Reshaping an antibody interface on a bacterial nucleotidyltransferase domain

The target was a bacterial polymerase beta nucleotidyltransferase domain-containing protein: MKGSQAKILEKSRPQTSVLDYSREELVALLREKLAAHPDVVQAFLHGSVAGGRAGAWSDLDLIIVARTAEPFIERARAFFNILEIGIPADILVYTPDEFAAMRALTTGFWKGFRENHIQLV

The starting binder was an antibody Fv: VH: EVQLVESGGGVVQPGGSLRLSCVASGFTISSSIINWVRQAPGKGLEWVAFVYIRWDYKYYAESVRGRFTISRDDSKNTVFLQMDSLRPEDTAIYYCAKDELLISDGLPKPTLAHWGQGTLVTVSS VL: QSALTQPASVSGSPGQSITISCTGTSSDIGRYYSISWYRQHPGEAPKAIIFDVSKRPSGISNRFSGSKFGNTASLTISGLQAEDEADYYCAAPKTQTRTLFGGGTKVTVL

The site combined a helical stretch carrying Phe72, Ile73, Glu74, Arg77 and Phe80, strand residues from Ala89 to Tyr94, and the aromatic pair Phe109 and Trp110. Asp59, Asp61 and Asp90 supplied negative charge. Antibody residues are marked HC or LC for heavy or light chain and numbered sequentially along each; unmarked residues belong to the target.

All structures and outcomes here were computed, so they are plausible predictions that no experiment has checked. Each variant was compared with the working design, initially the starting antibody.

The first variant combined HC Y52F, HC W55Y and LC R31N, for a predicted loss. HC Tyr52 had hydrogen-bonded to Glu74, HC Trp55 had lain against Glu74, Arg77 and Phe80, and LC Arg31 had grazed Phe109. Phenylalanine cannot make that hydrogen bond, but without a reliable pose for the variant, the cause stayed open.

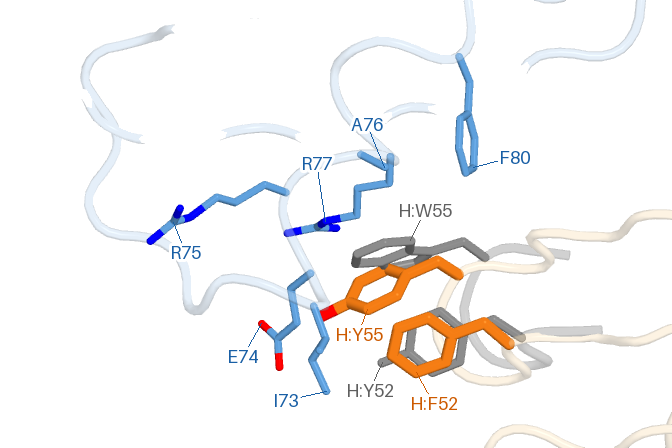
HC W55Y and Y52F near Glu74, Arg77 and Phe80, with old side chains gray, new ones orange and target residues blue. The close-ups each come from a single predicted structure, whose polar contacts are dashed; the discussion ignores those that don't recur across predictions.

HC R54W with LC Y33F and R98K left predicted affinity about the same, and was not kept. HC Trp54 only brushed Glu74 and Arg77, while LC Phe33 picked up contact with Phe109. LC Lys98 preserved arginine's salt bridge to Asp59, suggesting that either positive side chain could serve.

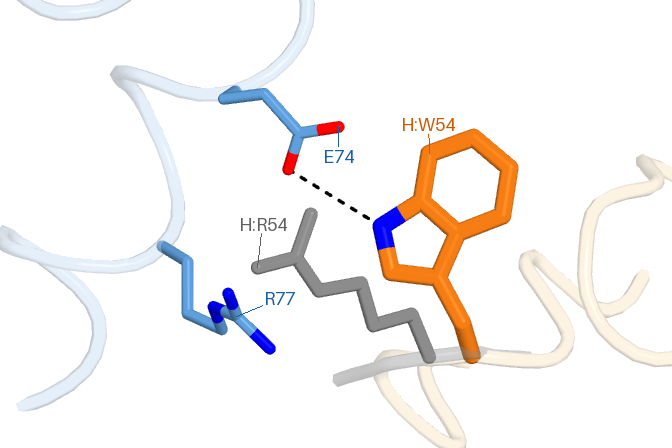
HC R54W beside Glu74 and Arg77.

LC G30F and T97N also made no appreciable predicted difference and were set aside. Neither new side chain held a steady contact, although LC Thr97 had grazed Asp90. Salt bridges appeared elsewhere, from LC Arg31 to Asp61 and LC Lys94 to Asp59, without evident benefit.

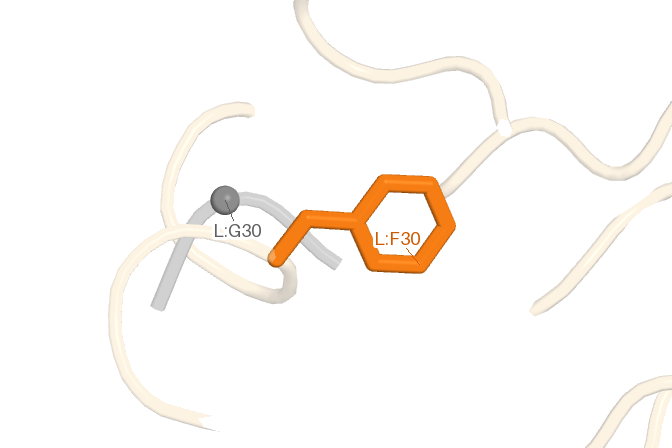
LC G30F, with the old binder laid onto the new pose and no target residue near enough to draw.

HC Y59H with LC Y32R and R98Q was expected to reduce affinity. HC Tyr59 had hydrogen-bonded to Asp59, LC Tyr32 had rested on Phe109, and LC Arg98 had paired with Asp59. The new pose was uncertain, but disturbing two partners of one carboxylate may have been costly.

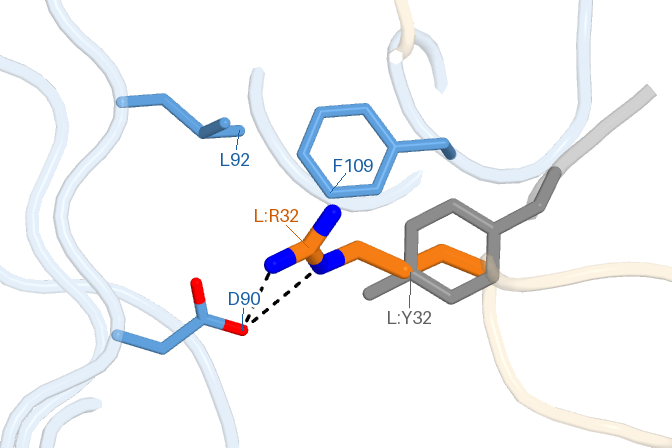
LC Y32R near Asp90, Leu92 and Phe109.

HC W55Y with LC S27G and T95F produced a large predicted gain and became the working design. The antibody shifted. HC Tyr55 gave up tryptophan's contact with Phe80 but hydrogen-bonded to Glu74, still lying against Arg77. LC Phe95 traded threonine's hydrogen bond with Asp90 for nonpolar packing against Ile73, and LC Lys94 reached Asp59. LC position 27 had no steady contact either way. The two new rings plausibly suited this partly polar, partly greasy helix, though neither was tested alone.

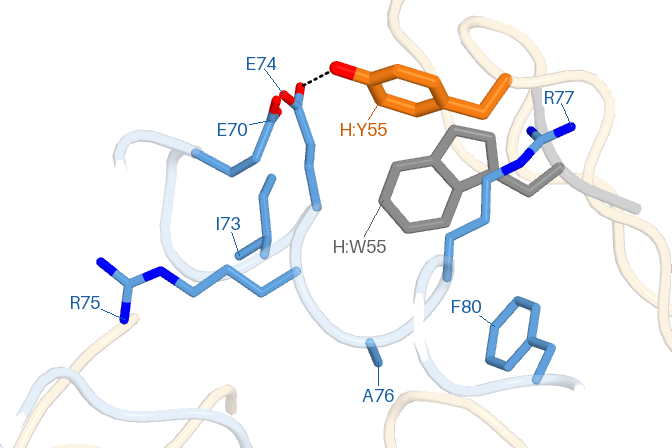
HC W55Y among Ile73, Glu74, Arg77 and Phe80.

Next, HC D105F and G106N with LC Y33F gave a large predicted loss. In the working design, HC Asp105 and HC Gly106 made backbone hydrogen bonds to Trp110 and Tyr94, respectively, and LC Tyr33 hydrogen-bonded to Asp90. No dependable pose emerged. Bulkier residues may have distorted the HC loop, and the LC hydroxyl was gone too.

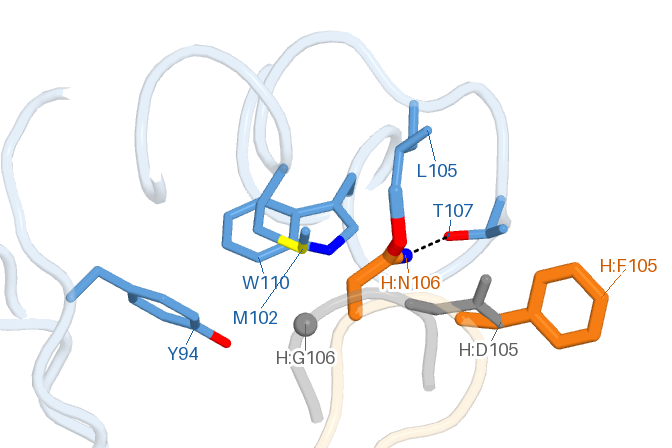
HC G106N and D105F near Tyr94, Thr107 and Trp110.

HC Y55P, L101R and D105M were together expected to reduce affinity sharply. Proline removed the ring and hydroxyl that had met Glu74, arginine put a charge where leucine had skimmed Ile73, and methionine replaced the aspartate beside Thr107. Any could have mattered, and the variant could not be placed confidently.

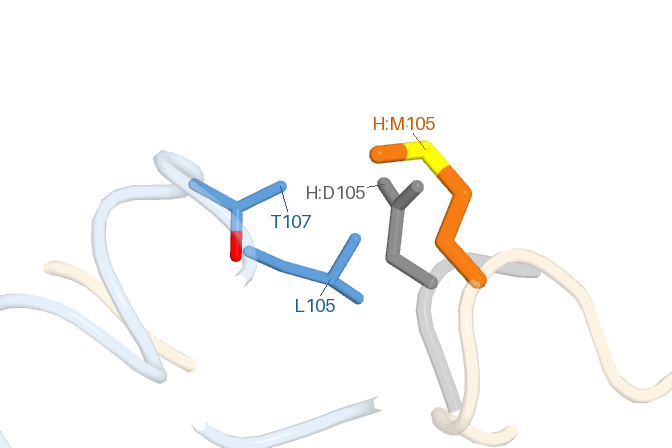
HC D105M beside Leu105 and Thr107.

LC F95I and R98Y brought another large predicted loss. As the antibody moved, LC Ile95 lost phenylalanine's contact with Ile73 and merely brushed Asp90. LC Tyr98 found no steady partner, and both LC salt bridges to Asp59, from positions 94 and 98, disappeared. Packing and charge pairing seemed to have suffered together.

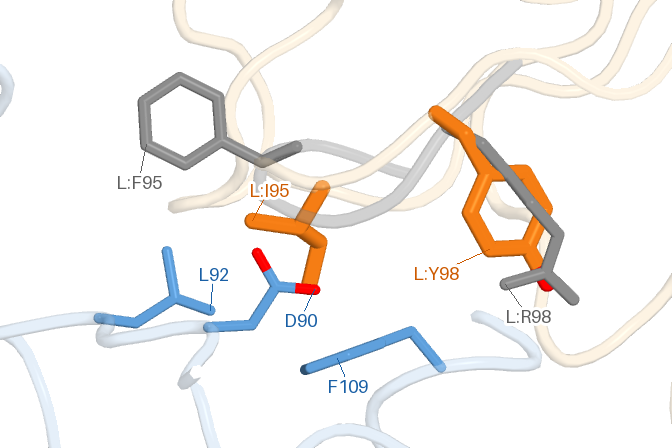
LC F95I and R98Y near Asp90, Leu92 and Phe109, with the old binder laid onto the new pose.

For HC D56L and L107G with LC R31N, the predicted loss was again large. HC Asp56 had no regular partner, but HC Leu107 had nestled against Phe109 and Trp110, and LC Arg31 against Gly112. Glycine leaves nothing to cover those aromatic rings, a reasonable suspect, although the pose was unresolved.

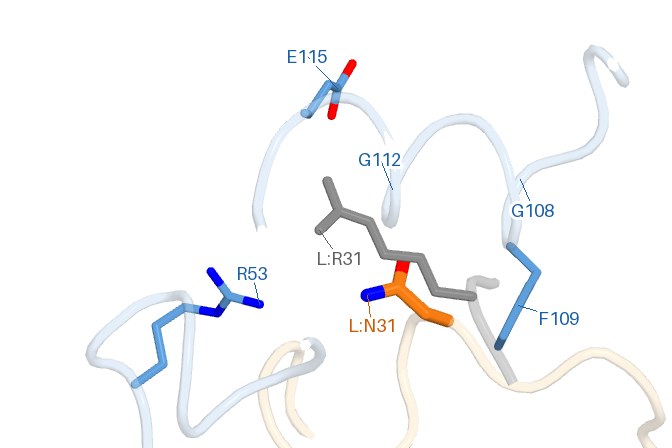
LC R31N near Phe109, Gly112 and Glu115, with the variant laid onto the earlier design's pose.

HC D105G with LC R31Y and Y32F was expected to lower affinity. In a shifted pose, LC Tyr31 hydrogen-bonded to Asp61 and met Phe109, while LC position 32 remained unengaged. HC Gly105, however, lacked the backbone hydrogen bond to Trp110, and HC Ile103 left Ile73. A looser HC loop may have outweighed the new contacts.

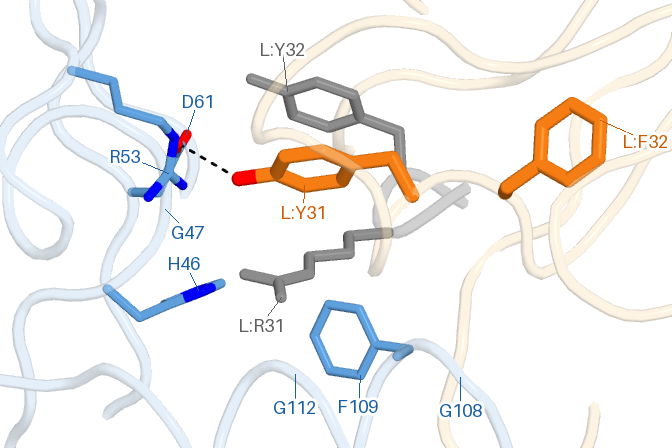
LC R31Y and Y32F near Arg53, Asp61 and Phe109.

HC P108F with LC G27S yielded a predicted gain and was carried forward. Proline had touched Phe72 and Leu92; the larger HC Phe108 kept both and added Ile73, apparently filling this hydrophobic patch better. The restored LC Ser27 now lay against Arg53 and made a backbone hydrogen bond with it. The pose shifted, bringing HC Tyr52 and HC Tyr55 onto Ile73 while breaking the salt bridge from HC Arg54 to Glu74. The two substitutions' contributions could not be separated.

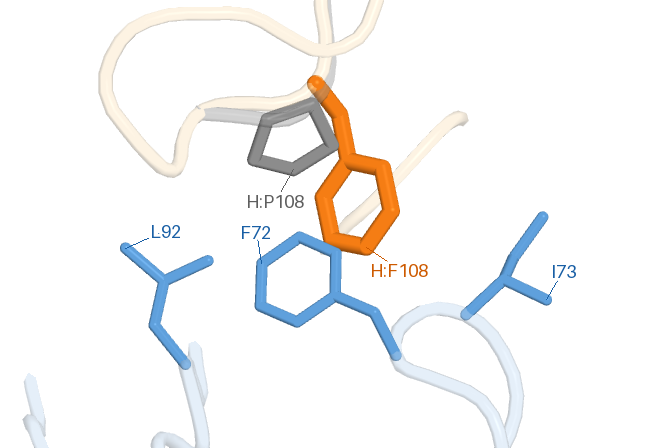
HC P108F among Phe72, Ile73 and Leu92.

With HC Y52F and LC Q96L, predicted affinity was essentially unchanged, so the working design stood. HC Phe52 met Ile73 as tyrosine had, suggesting that the hydroxyl was dispensable in this arrangement. LC Leu96 lost glutamine's hydrogen bond to the Ile91 backbone. A shift restored the pairing of HC Arg54 with Glu74, perhaps compensating.

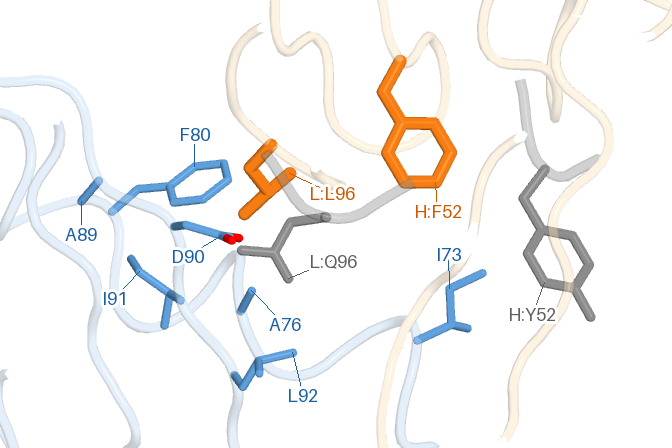
LC Q96L and HC Y52F near Ile73, Phe80, Asp90 and Ile91.

LC G30D, R31N and Q96L amounted to a predicted loss. LC Arg31 had by now been bridging Asp59 and Asp90, whereas neutral asparagine only skimmed Gly47 and Ser48. LC Asp30 found no partner, LC Leu96 settled on Phe80, and two HC tyrosines slid off Ile73. Since LC Q96L had been tolerated in the preceding combination, the more negative LC loop was the likelier cause.

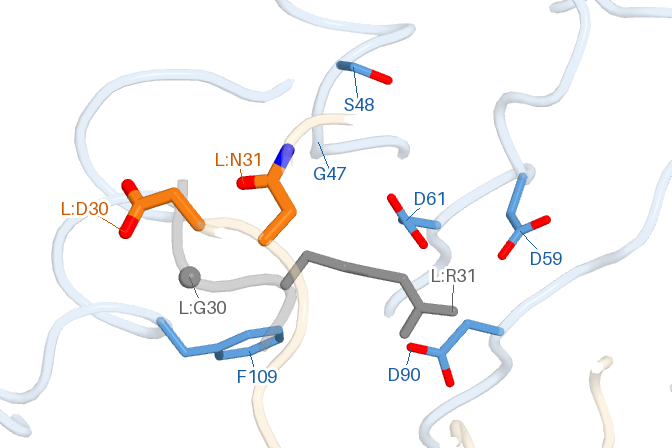
LC R31N and G30D near Ser48, Asp59, Asp61 and Asp90.

HC Y59F and D105N, though chemically conservative, were expected to reduce affinity greatly. HC Phe59 lost tyrosine's contact with Phe80, and LC Asp28 drew away from Gly47. Yet HC Asn105 retained both the packing against Leu105 and the backbone hydrogen bond to Trp110. These contacts did not explain so large an effect.

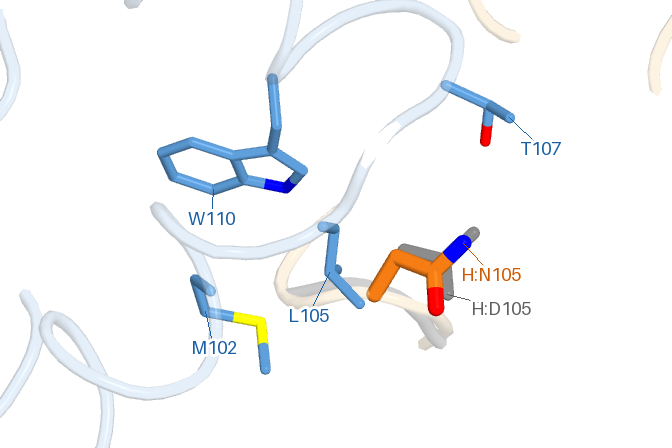
HC D105N near Leu105, Thr107 and Trp110.

A large predicted loss also followed HC Y59L with LC F95P. HC Leu59 did not hold Phe80. LC Phe95 had been covering Ala89 and Asp90, but proline kept only Asp90, and HC Tyr55 left Ile73 as the antibody moved. The smaller side chains probably supported the pose less well.

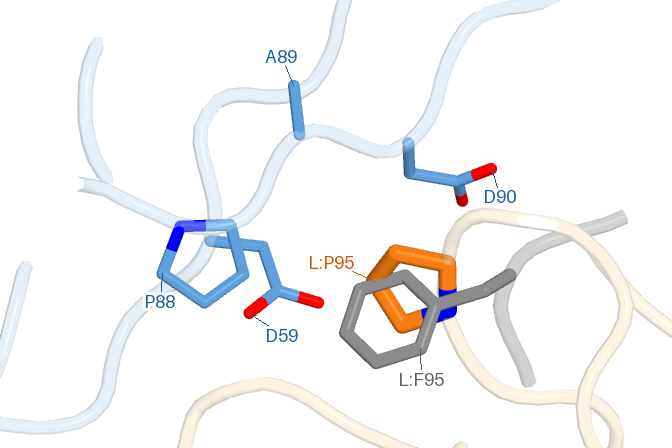
LC F95P beside Ala89 and Asp90.

HC Y57F with LC G30E and F95D was expected to reduce affinity substantially. HC Phe57 lost tyrosine's hydrogen bond to the Ile73 backbone and touched only Arg77. LC Glu30 grazed Phe109, as glycine had, while LC Asp95 sat against Asp90, probably repelling it. In the altered pose, HC Phe108 lost Phe72 and Leu92.

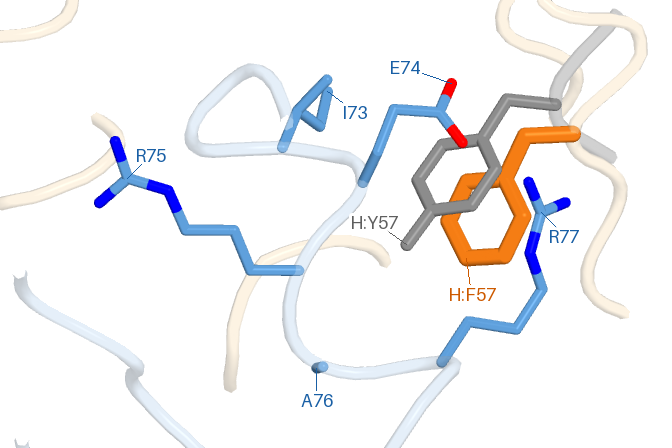
HC Y57F beside Ile73, Glu74 and Arg77.

The best design overall carried HC W55Y, HC P108F and LC T95F, with LC Ser27 back as it began. It represented a large predicted gain over the start, with a moderately confident interface.

Its sequence was: VH: EVQLVESGGGVVQPGGSLRLSCVASGFTISSSIINWVRQAPGKGLEWVAFVYIRYDYKYYAESVRGRFTISRDDSKNTVFLQMDSLRPEDTAIYYCAKDELLISDGLFKPTLAHWGQGTLVTVSS VL: QSALTQPASVSGSPGQSITISCTGTSSDIGRYYSISWYRQHPGEAPKAIIFDVSKRPSGISNRFSGSKFGNTASLTISGLQAEDEADYYCAAPKFQTRTLFGGGTKVTVL

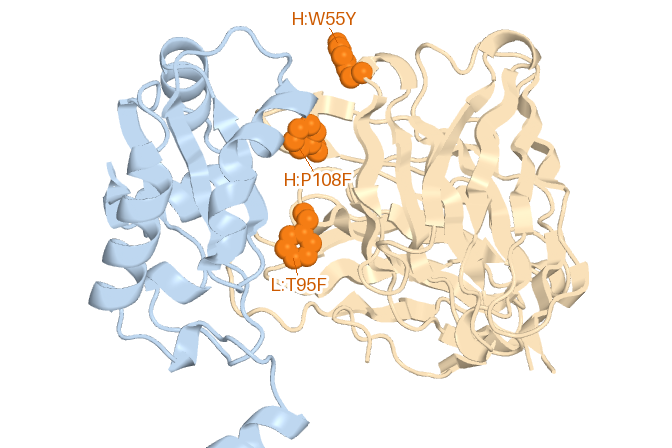
The final complex, with the target pale blue, the binder pale orange and side chains differing from the start as orange spheres.

Taken together, the predictions favored aromatic cover around Ile73: phenylalanine at HC 108 against Phe72 and Leu92 as well, tyrosines at HC 55 and 57, and either ring at HC 52. They also favored HC Tyr59 on Phe80, LC Phe95 over Ala89 and Asp90, and LC Arg31 facing Asp59 and Asp90. HC Asp105 and HC Gly106 supplied backbone hydrogen bonds to Trp110 and Tyr94, with hydrophobic HC Leu107 on Phe109.

Because substitutions came in groups, these preferences remained inferences. The predictions argued against shrinking the interface rings, placing negative charge beside Asp90, or neutralizing LC position 31. They also discouraged replacing HC Tyr59 or HC Asp105, since every variant that did so, even conservatively, gave a predicted loss.